# A nanobody at the strands of a halobacterial Hsp20

The starting design is a 118-residue nanobody modelled against the heat-shock protein Hsp20 from Halobacteria, possibly a single domain of it. All structures and outcomes here come from a prediction model, not from measurement, and real binding may differ.

Target sequence: MTLREIGRSVGGAVLERIGRAASKVQESKPLPADVLESDDAYLVVFDAPGATGSDVQVRYADGAVLVRIDRFRDFREGYEMLFPGRGLSLDGRADLPADAVVDAEEASATLTEHGTLQVRVPKRTEQPTEADSQPAET

Starting nanobody: QVKLEESGGGLVQAGGSLRLSCAASGSISSLFNMGWFRQAPGKEREFVADISSEISFKYYADSVKGRFTIYRDNYKNTVYLQMNSLKPEDTAVYYCNAREFGSRDGYWGQGTQVTVSS

The predicted pose of the binder on its target:
Amino acid sequence: MTLREIGRSVGGAVLERIGRAASKVQESKPLPADVLESDDAYLVVFDAPGATGSDVQVRYADGAVLVRIDRFRDFREGYEMLFPGRGLSLDGRADLPADAVVDAEEASATLTEHGTLQVRVPKRTEQPTEADSQPAET
Amino acid sequence: QVKLEESGGGLVQAGGSLRLSCAASGSISSLFNMGWFRQAPGKEREFVADISSEISFKYYADSVKGRFTIYRDNYKNTVYLQMNSLKPEDTAVYYCNAREFGSRDGYWGQGTQVTVSS
Repeated sequence: MTLREIGRSVGGAVLERIGRAASKVQESKPLPADVLESDDAYLVVFDAPGATGSDVQVRYADGAVLVRIDRFRDFREGYEMLFPGRGLSLDGRADLPADAVVDAEEASATLTEHGTLQVRVPKRTEQPTEADSQPAET
Repeated sequence: QVKLEESGGGLVQAGGSLRLSCAASGSISSLFNMGWFRQAPGKEREFVADISSEISFKYYADSVKGRFTIYRDNYKNTVYLQMNSLKPEDTAVYYCNAREFGSRDGYWGQGTQVTVSS
């Protein structure tokens, strides 16, 4: 057994453990998001790095947009993993304003080619008589 | 707990159409995404299409965009893949996949063979 084989075995195990710790640090941080507002909708924009559509789950619950990304490391023929530093399971949450009145069933999402996830949440359409604290009479 | 049953595969000539079905049963109230993957002999399993149950979010692989359509029937807990303008390179075993929100692991069907002859 050569010194290179011994050193590689010990150094490789330590480096891999450090990489997995870095991966967990990334996974513990929420995905950054912007929340924007127009006359008729809220728009939430998440960073979605390295994700394809099959990796992404988006939902609306309790006044917030929730995102989960479950990505994988691709197999790379001829390469050996030394430092698995990328987080694979990433989460995001963006609360809308507390007074937001939305039509969540009409919400939609788009994953851009540049790795951002855009979630549009329409506001509930209101008429002057329906905008009061009472529903409009029909 | 969750059982996925695929159907609709078969042999079709190039340019033809097929519709795949995936019916979910069991403890299905927690399922959030359902979709399709495919695997040709000697190749890795690849993504085809996915649909969300709450927010309007459908996603397609570039190779099937404009030819394949995914949609869901909530009454039947069934997801469909309408495959039009089929090509020989679409030949594969097609697998249904269903996932809960926030879960990396999902449920897989047994697969249905699609063969497109030239």

Residues are numbered sequentially along each chain, not by an antibody scheme. The nanobody sits across the target strand that runs from Val56 to Tyr60. From CDR1, Phe32 and Asn33 meet this strand, while Phe101 of CDR3 spans it and the target's Leu66 to Arg68. In CDR2, Ile55, Ser56 and Phe57 reach the target's Ala107 to Leu111, with Ser56 forming backbone hydrogen bonds there. Each variant is made from the best design so far and compared with it.

## Along the target's Val56–Tyr60 strand

F32M+S52E changes Phe32, which rests on the target's Val58 and Arg59, and Ser52, which only grazes that valine. The variant is far inferior by the score, and the model cannot place it reliably. A charge beside the valine may be costly, but the two mutations cannot be judged separately.

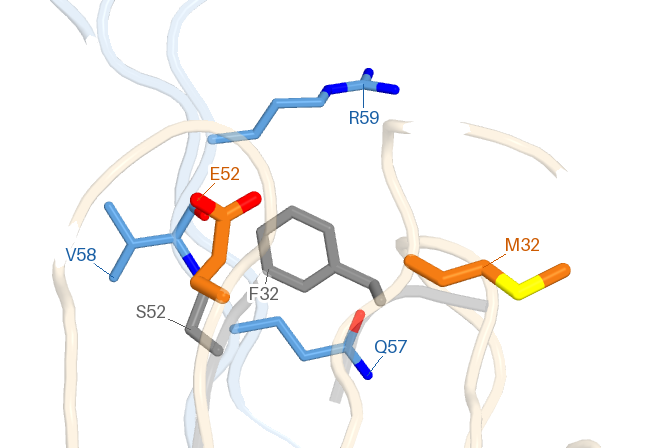
F32M+S52E near the target's Gln57, Val58 and Arg59, with old side chains in gray, new ones in orange and target residues in blue. Throughout, dashed lines are the polar contacts of just the one model drawn; only those that persist from model to model count as bonds in the text.

F32N takes the same ring off the target's Val58 and Arg59 and substitutes a small amide. It outperforms the start in silico and becomes the best design so far. Asn32 only brushes the strand, but binder Ser52 now hydrogen-bonds to the backbone of target Val58, Ile55 reaches target Tyr60, and Phe37 meets target Ser54. Some CDR2 contacts with the target's Ser108 and Ala109 are lost. Removing the ring seems to let the nanobody settle differently.

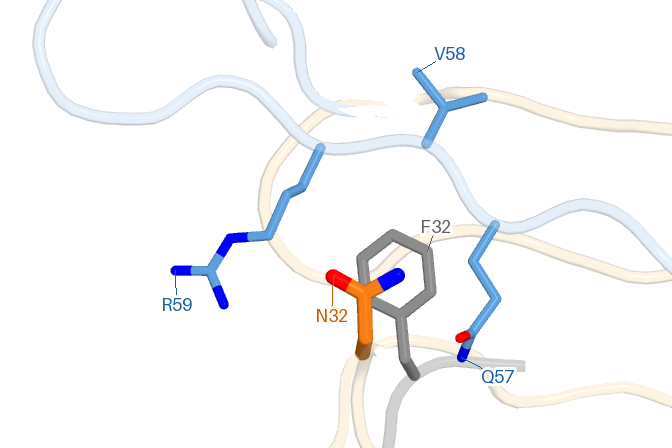
F32N beside the target's Gln57, Val58 and Arg59.

I55L alters the branching of a CDR2 side chain that now touches the target's Tyr60 and Ala104. The variant underperforms in silico. Leucine keeps both contacts and adds target Arg59, so the contacts do not explain the drop, though side-chain shape may matter.

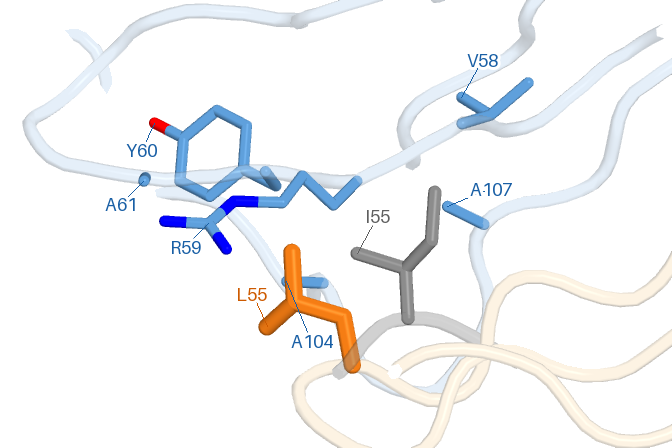
I55L among the target's Val58, Arg59, Tyr60, Ala104 and Ala107.

F101E puts an acid in place of the CDR3 ring lying over the target's Gln57, Arg59, Leu66 and Arg68. By the score it is far inferior, and no dependable binding mode emerges. The two arginines might seem to invite a negative charge, but their long side chains also offer a surface for a ring, and that broad contact is probably worth more.

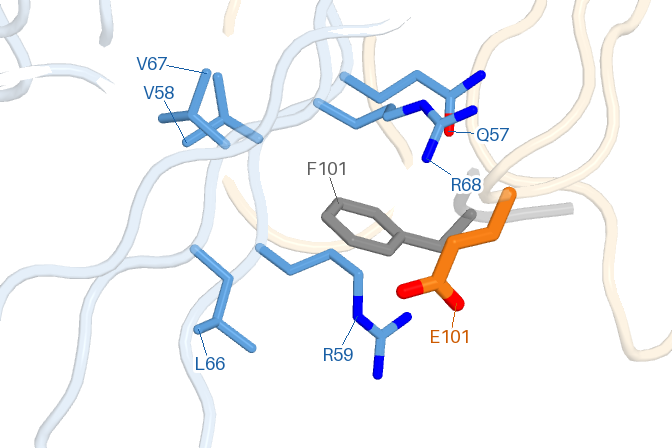
F101E over the target's Gln57 to Arg59 and Leu66 to Arg68.

## CDR2 and its neighbours

S53K lengthens and charges a CDR2 residue that has no steady contact with the target. This variant is superior by the score and is carried forward. Lys53 makes no steady contact either, so the effect appears indirect. Binder Asn32 and Asn33 now hydrogen-bond to the backbone of the target's Val58 and Val56, respectively, and Ile55 regains target Ser108. In exchange, the bonds from Ser52 to target Val58 and from Asn33 to target Gln57 disappear, as does the Phe37 contact.

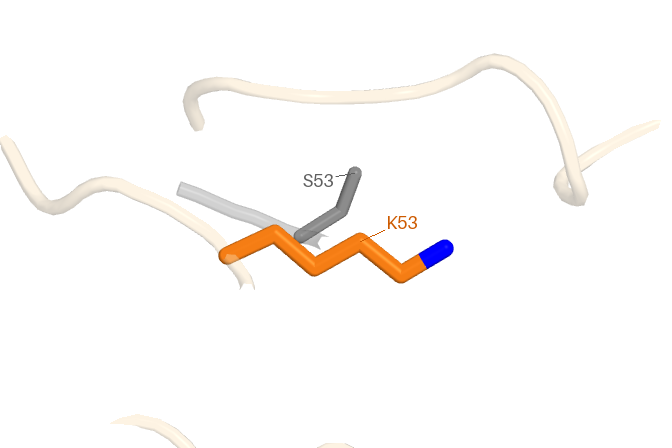
S53K, with no target residue near enough to be drawn.

S52M enlarges the serine that again only skims target Val58. The score is essentially unchanged, and Ser52 stays. Met52 leans on target Gln57, which gains hydrogen bonds from binder Asn33 and Gly102, but both CDR1 asparagines lose their bonds to the target backbone. The gains and losses plausibly cancel.

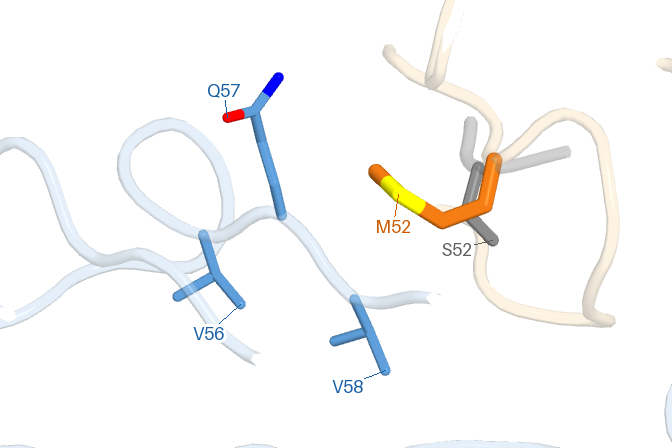
S52M next to the target's Val56, Gln57 and Val58.

I55E introduces a carboxylate where isoleucine nestles among the target's Val58, Arg59, Tyr60, Ala107, Ser108 and Val119. It underperforms by a wide margin in silico, with no trustworthy placement on the target. This pocket is largely nonpolar, and burying a charge probably costs more than the nearby arginine can repay.

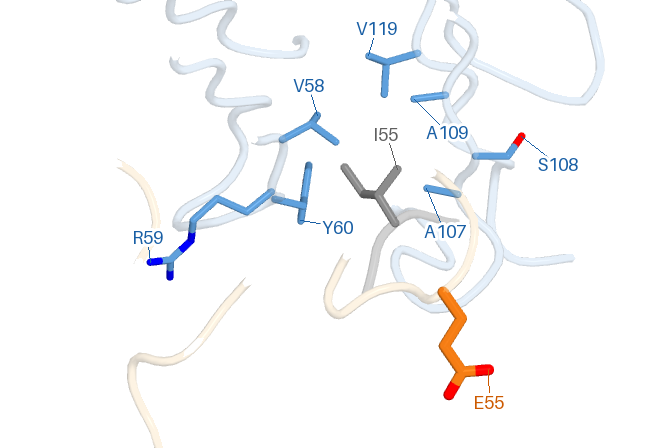
I55E laid onto the earlier design's pose, near the target's Val58, Tyr60, Ala107 and Val119.

S52M+R99K pairs the methionine at the lightly engaged position 52 with a change to Arg99 of CDR3, which grazes the target's Ser54, Val56 and Gln57. The result is level with the best design so far, and neither mutation is kept. Contacts shift as they do with S52M alone, and Lys99 remains at the fringe, so the lysine appears to make little difference.

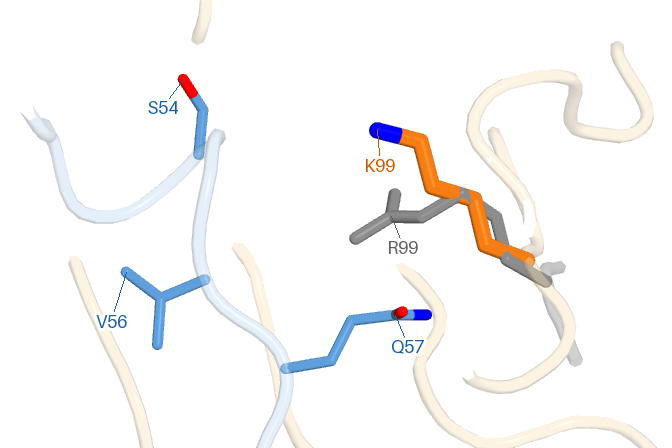
R99K near the target's Ser54, Val56 and Gln57.

N32F+F57Q restores the ring at position 32, where asparagine bonds to the backbone of target Val58. It also replaces Phe57, which fits among the target's Gly53, Val56, Val58, Ala109, Thr110, Leu111 and Leu117. The pair is far inferior by the score and yields no reliable complex. Either mutation could be responsible, since one removes a hydrogen-bonding side chain and the other puts an amide into a hydrophobic pocket.

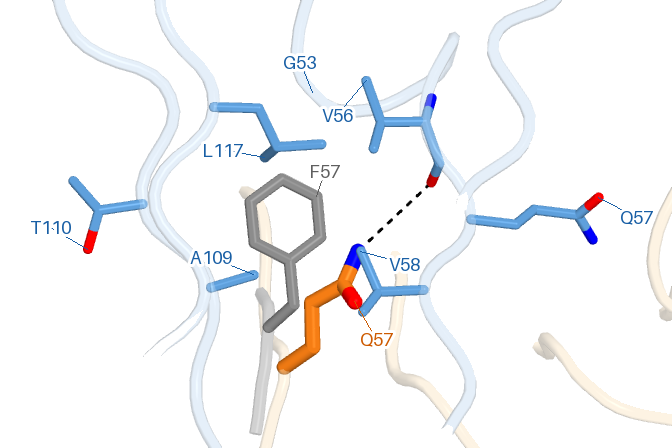
F57Q among the target's Gly53, Val56, Val58, Ala109 and Leu117.

## CDR3 and the pocket by the target's Leu117

N33D+F101L changes Asn33, which bonds to the backbone of target Val56 and touches Gln57, along with Phe101, which covers the target's Gln57 to Arg59 and Leu66 to Arg68. In silico, the variant underperforms heavily. Leu101 reaches only target Gln57, and Asp33 bonds to that glutamine instead of the backbone. Binder Asn32 loses its bond to target Val58 too. Both reduced coverage and disrupted CDR1 bonding may contribute.

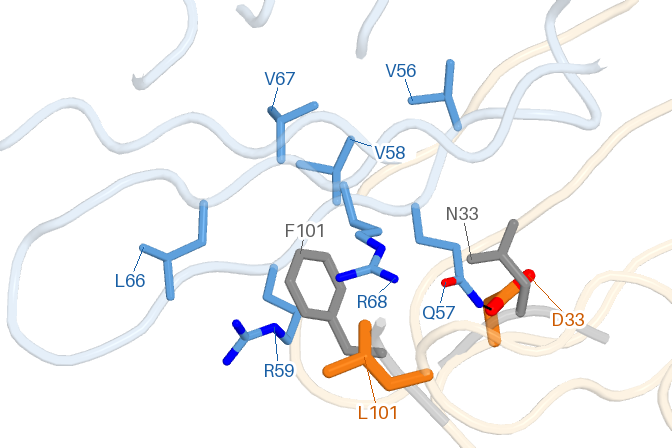
N33D+F101L against the target's Val56 to Arg59 and Leu66 to Arg68.

R104A trims a CDR3 arginine that forms a salt bridge with target Asp70 and a hydrogen bond with target Ser89. The score hardly moves, and the arginine is retained. Ala104 still touches the aspartate, while binder Asn32 gains a bond to target Gln57. The lost polar pairs may be worth little because water competes for them at the rim of an interface.

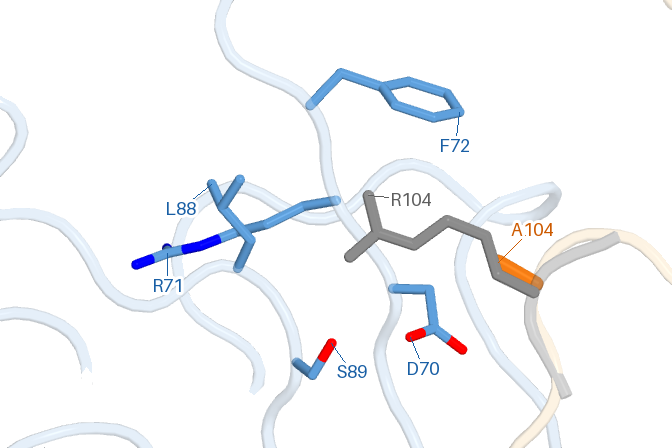
R104A near the target's Asp70, Phe72 and Ser89.

F57L puts a branched aliphatic side chain in place of the ring in the pocket lined by the target's Val56, Val58, Ala109, Leu111 and Leu117. It is inferior by the score. Leucine keeps the core contacts but no longer reaches the target's Gly53, Thr110 or Leu111, which suggests a poorer fit.

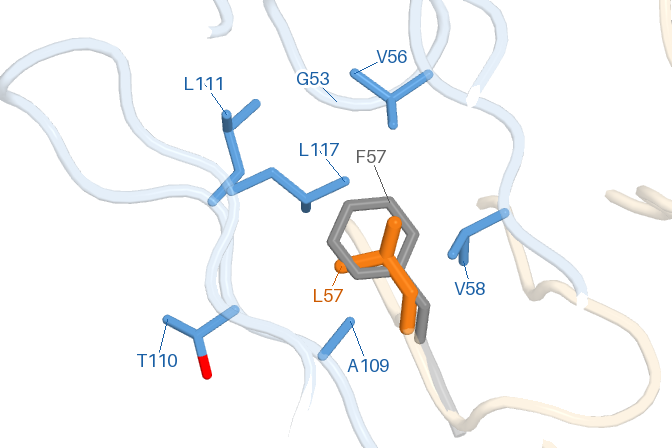
F57L among the target's Val56, Val58, Ala109, Leu111 and Leu117.

F57M replaces the same ring, in the same pocket, with an unbranched chain. This variant performs on a par with the best design so far, which keeps Phe57. Methionine touches the same target residues as leucine, so lost contacts alone cannot explain leucine's result. A flexible chain may adapt to the pocket better, and aromaticity appears optional.

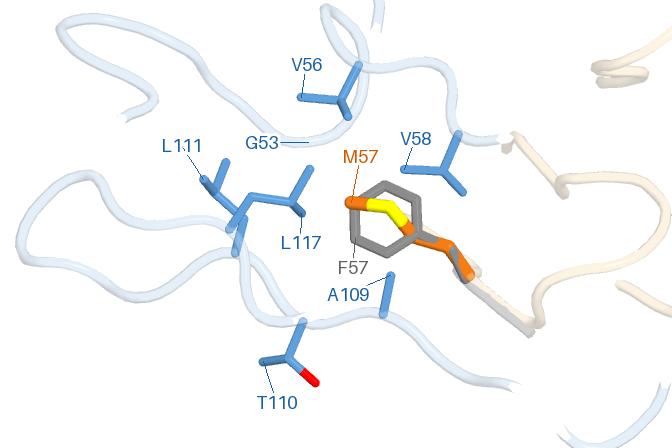
F57M among the target's Val56, Val58, Ala109, Leu111 and Leu117.

## From the target's short helix to the CDR2 contacts

Y59T+R99K shrinks Tyr59, which lies against the target's helical Gly53 and Ser54, and swaps the loosely engaged Arg99 for lysine. The pair outperforms the best design so far in silico, and both mutations are adopted. Thr59 keeps the tyrosine's contacts and adds a hydrogen bond to the backbone of target Gly53, while binder Asn32 gains one to target Gln57. Lys99 still makes only glancing contact. Because R99K made little difference alongside S52M, threonine is the likelier contributor, although it is not tested alone.

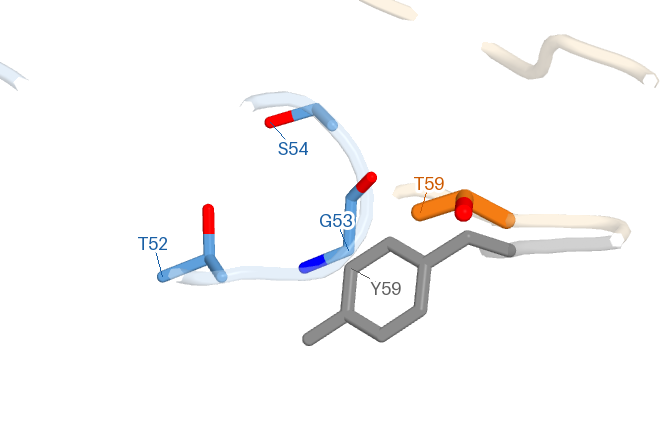
Y59T beside the target's Thr52, Gly53 and Ser54.

G102T adds a side chain to a CDR3 glycine whose backbone bonds to target Arg68. The score stays about the same, and Gly102 remains. Threonine preserves that bond, as a main-chain interaction allows. Binder Asn33 and Lys99 gain contacts with target Gln57 while Ser103 loses one, apparently an even trade.

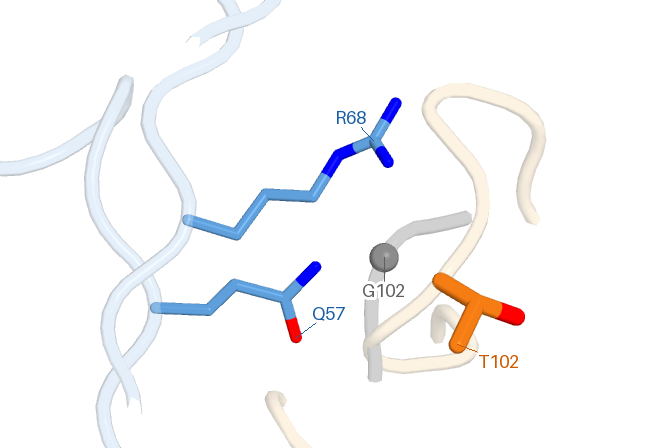
G102T near the target's Gln57 and Arg68.

N32T replaces the amide that now bonds to both target Gln57 and the backbone of target Val58. The variant is far inferior by the score. Thr32 merely rests on target Arg59, and binder Asn33 also loses its bond to target Val56. A new salt bridge from binder Glu54 to that arginine does not compensate. Threonine's shorter, branched side chain probably cannot sustain the CDR1 hydrogen-bond network.

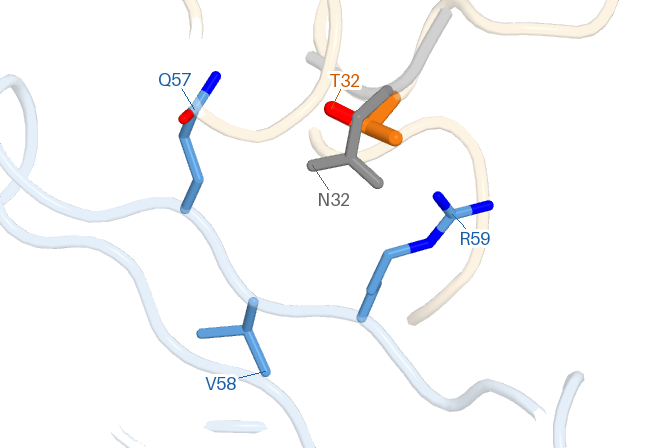
N32T beside the target's Gln57, Val58 and Arg59.

K58R exchanges one positive residue for another at a CDR2 position with no steady target contact. In silico the two designs are comparable, and Lys58 stays. The arginine finds no lasting partner either, consistent with a conservative change outside the interface.

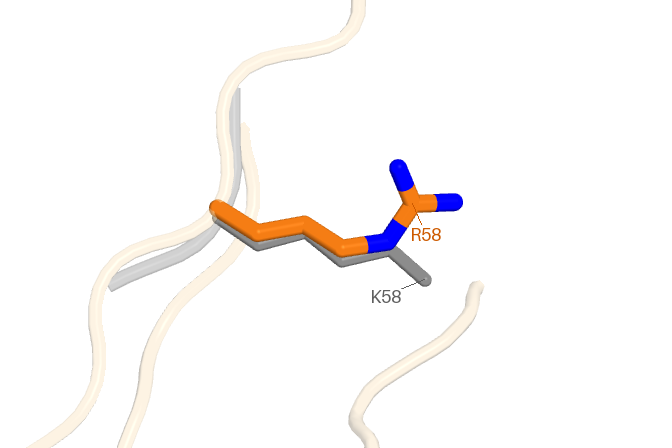
K58R, with no target residue close enough to appear.

I55M puts a longer, unbranched chain in place of the isoleucine held by the target's Val58, Arg59, Tyr60, Ala107, Ser108 and Val119. It underperforms severely in silico. Met55 reaches target Val65, and binder Glu54 gains a bond to the backbone of target Tyr60. However, binder Ser56 loses its backbone bonds to the target's Ala107 and Ala109. Methionine seems to displace the loop, which suggests that isoleucine's shape helps keep CDR2 aligned.

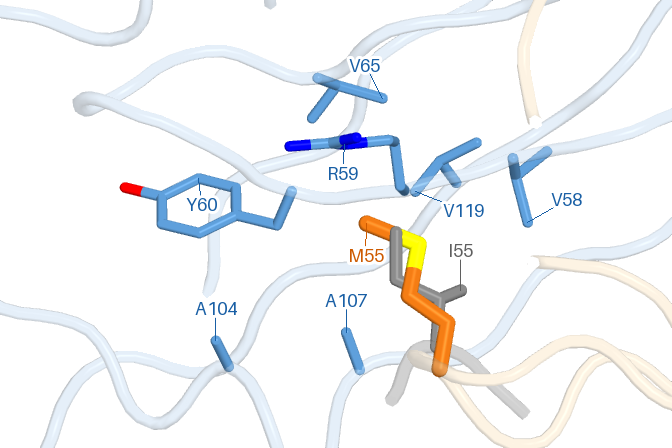
I55M among the target's Val58, Tyr60, Val65, Ala107 and Val119.

## What the Hsp20 surface asks of a binder

The best design overall carries F32N+S53K+Y59T+R99K. It is far superior to the start by the score, and its interface is predicted with confidence.

Final nanobody: QVKLEESGGGLVQAGGSLRLSCAASGSISSLNNMGWFRQAPGKEREFVADISKEISFKTYADSVKGRFTIYRDNYKNTVYLQMNSLKPEDTAVYYCNAKEFGSRDGYWGQGTQVTVSS

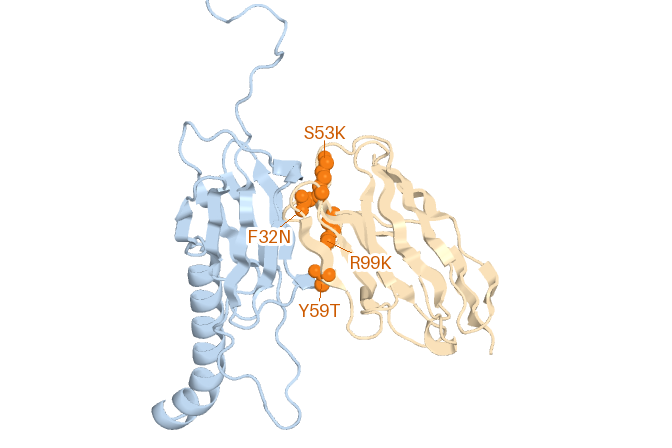
The final complex, with the target in pale blue, the nanobody in pale orange and the side chains that differ from the start as orange spheres.

The predictions favor three hydrophobic anchors on the binder. Position 55 prefers isoleucine for the pocket by the target's Tyr60 and Val119. Position 57 takes phenylalanine or methionine by the target's Val56 and Leu117. Position 101 does best with phenylalanine spread between the target's Arg59 and Leu66.

Around these anchors, the predictions favor compact polar residues that reach the target's backbone: Asn32 and Asn33 along the Val56–Val58 stretch, Ser56 paired with Ala107 and Ala109, and probably Thr59 at Gly53. Binder Lys53 helps without steady contact, while positions 52, 58, 99, 102 and 104 tolerate at least one substitution.

The predictions argue against acids at binder positions 55 and 101, even with target arginines nearby. They also disfavor leucine or methionine at 55, leucine at 57 and threonine at 32. On this surface, modelled binding appears to depend more on side-chain fit and backbone hydrogen bonds than on salt bridges.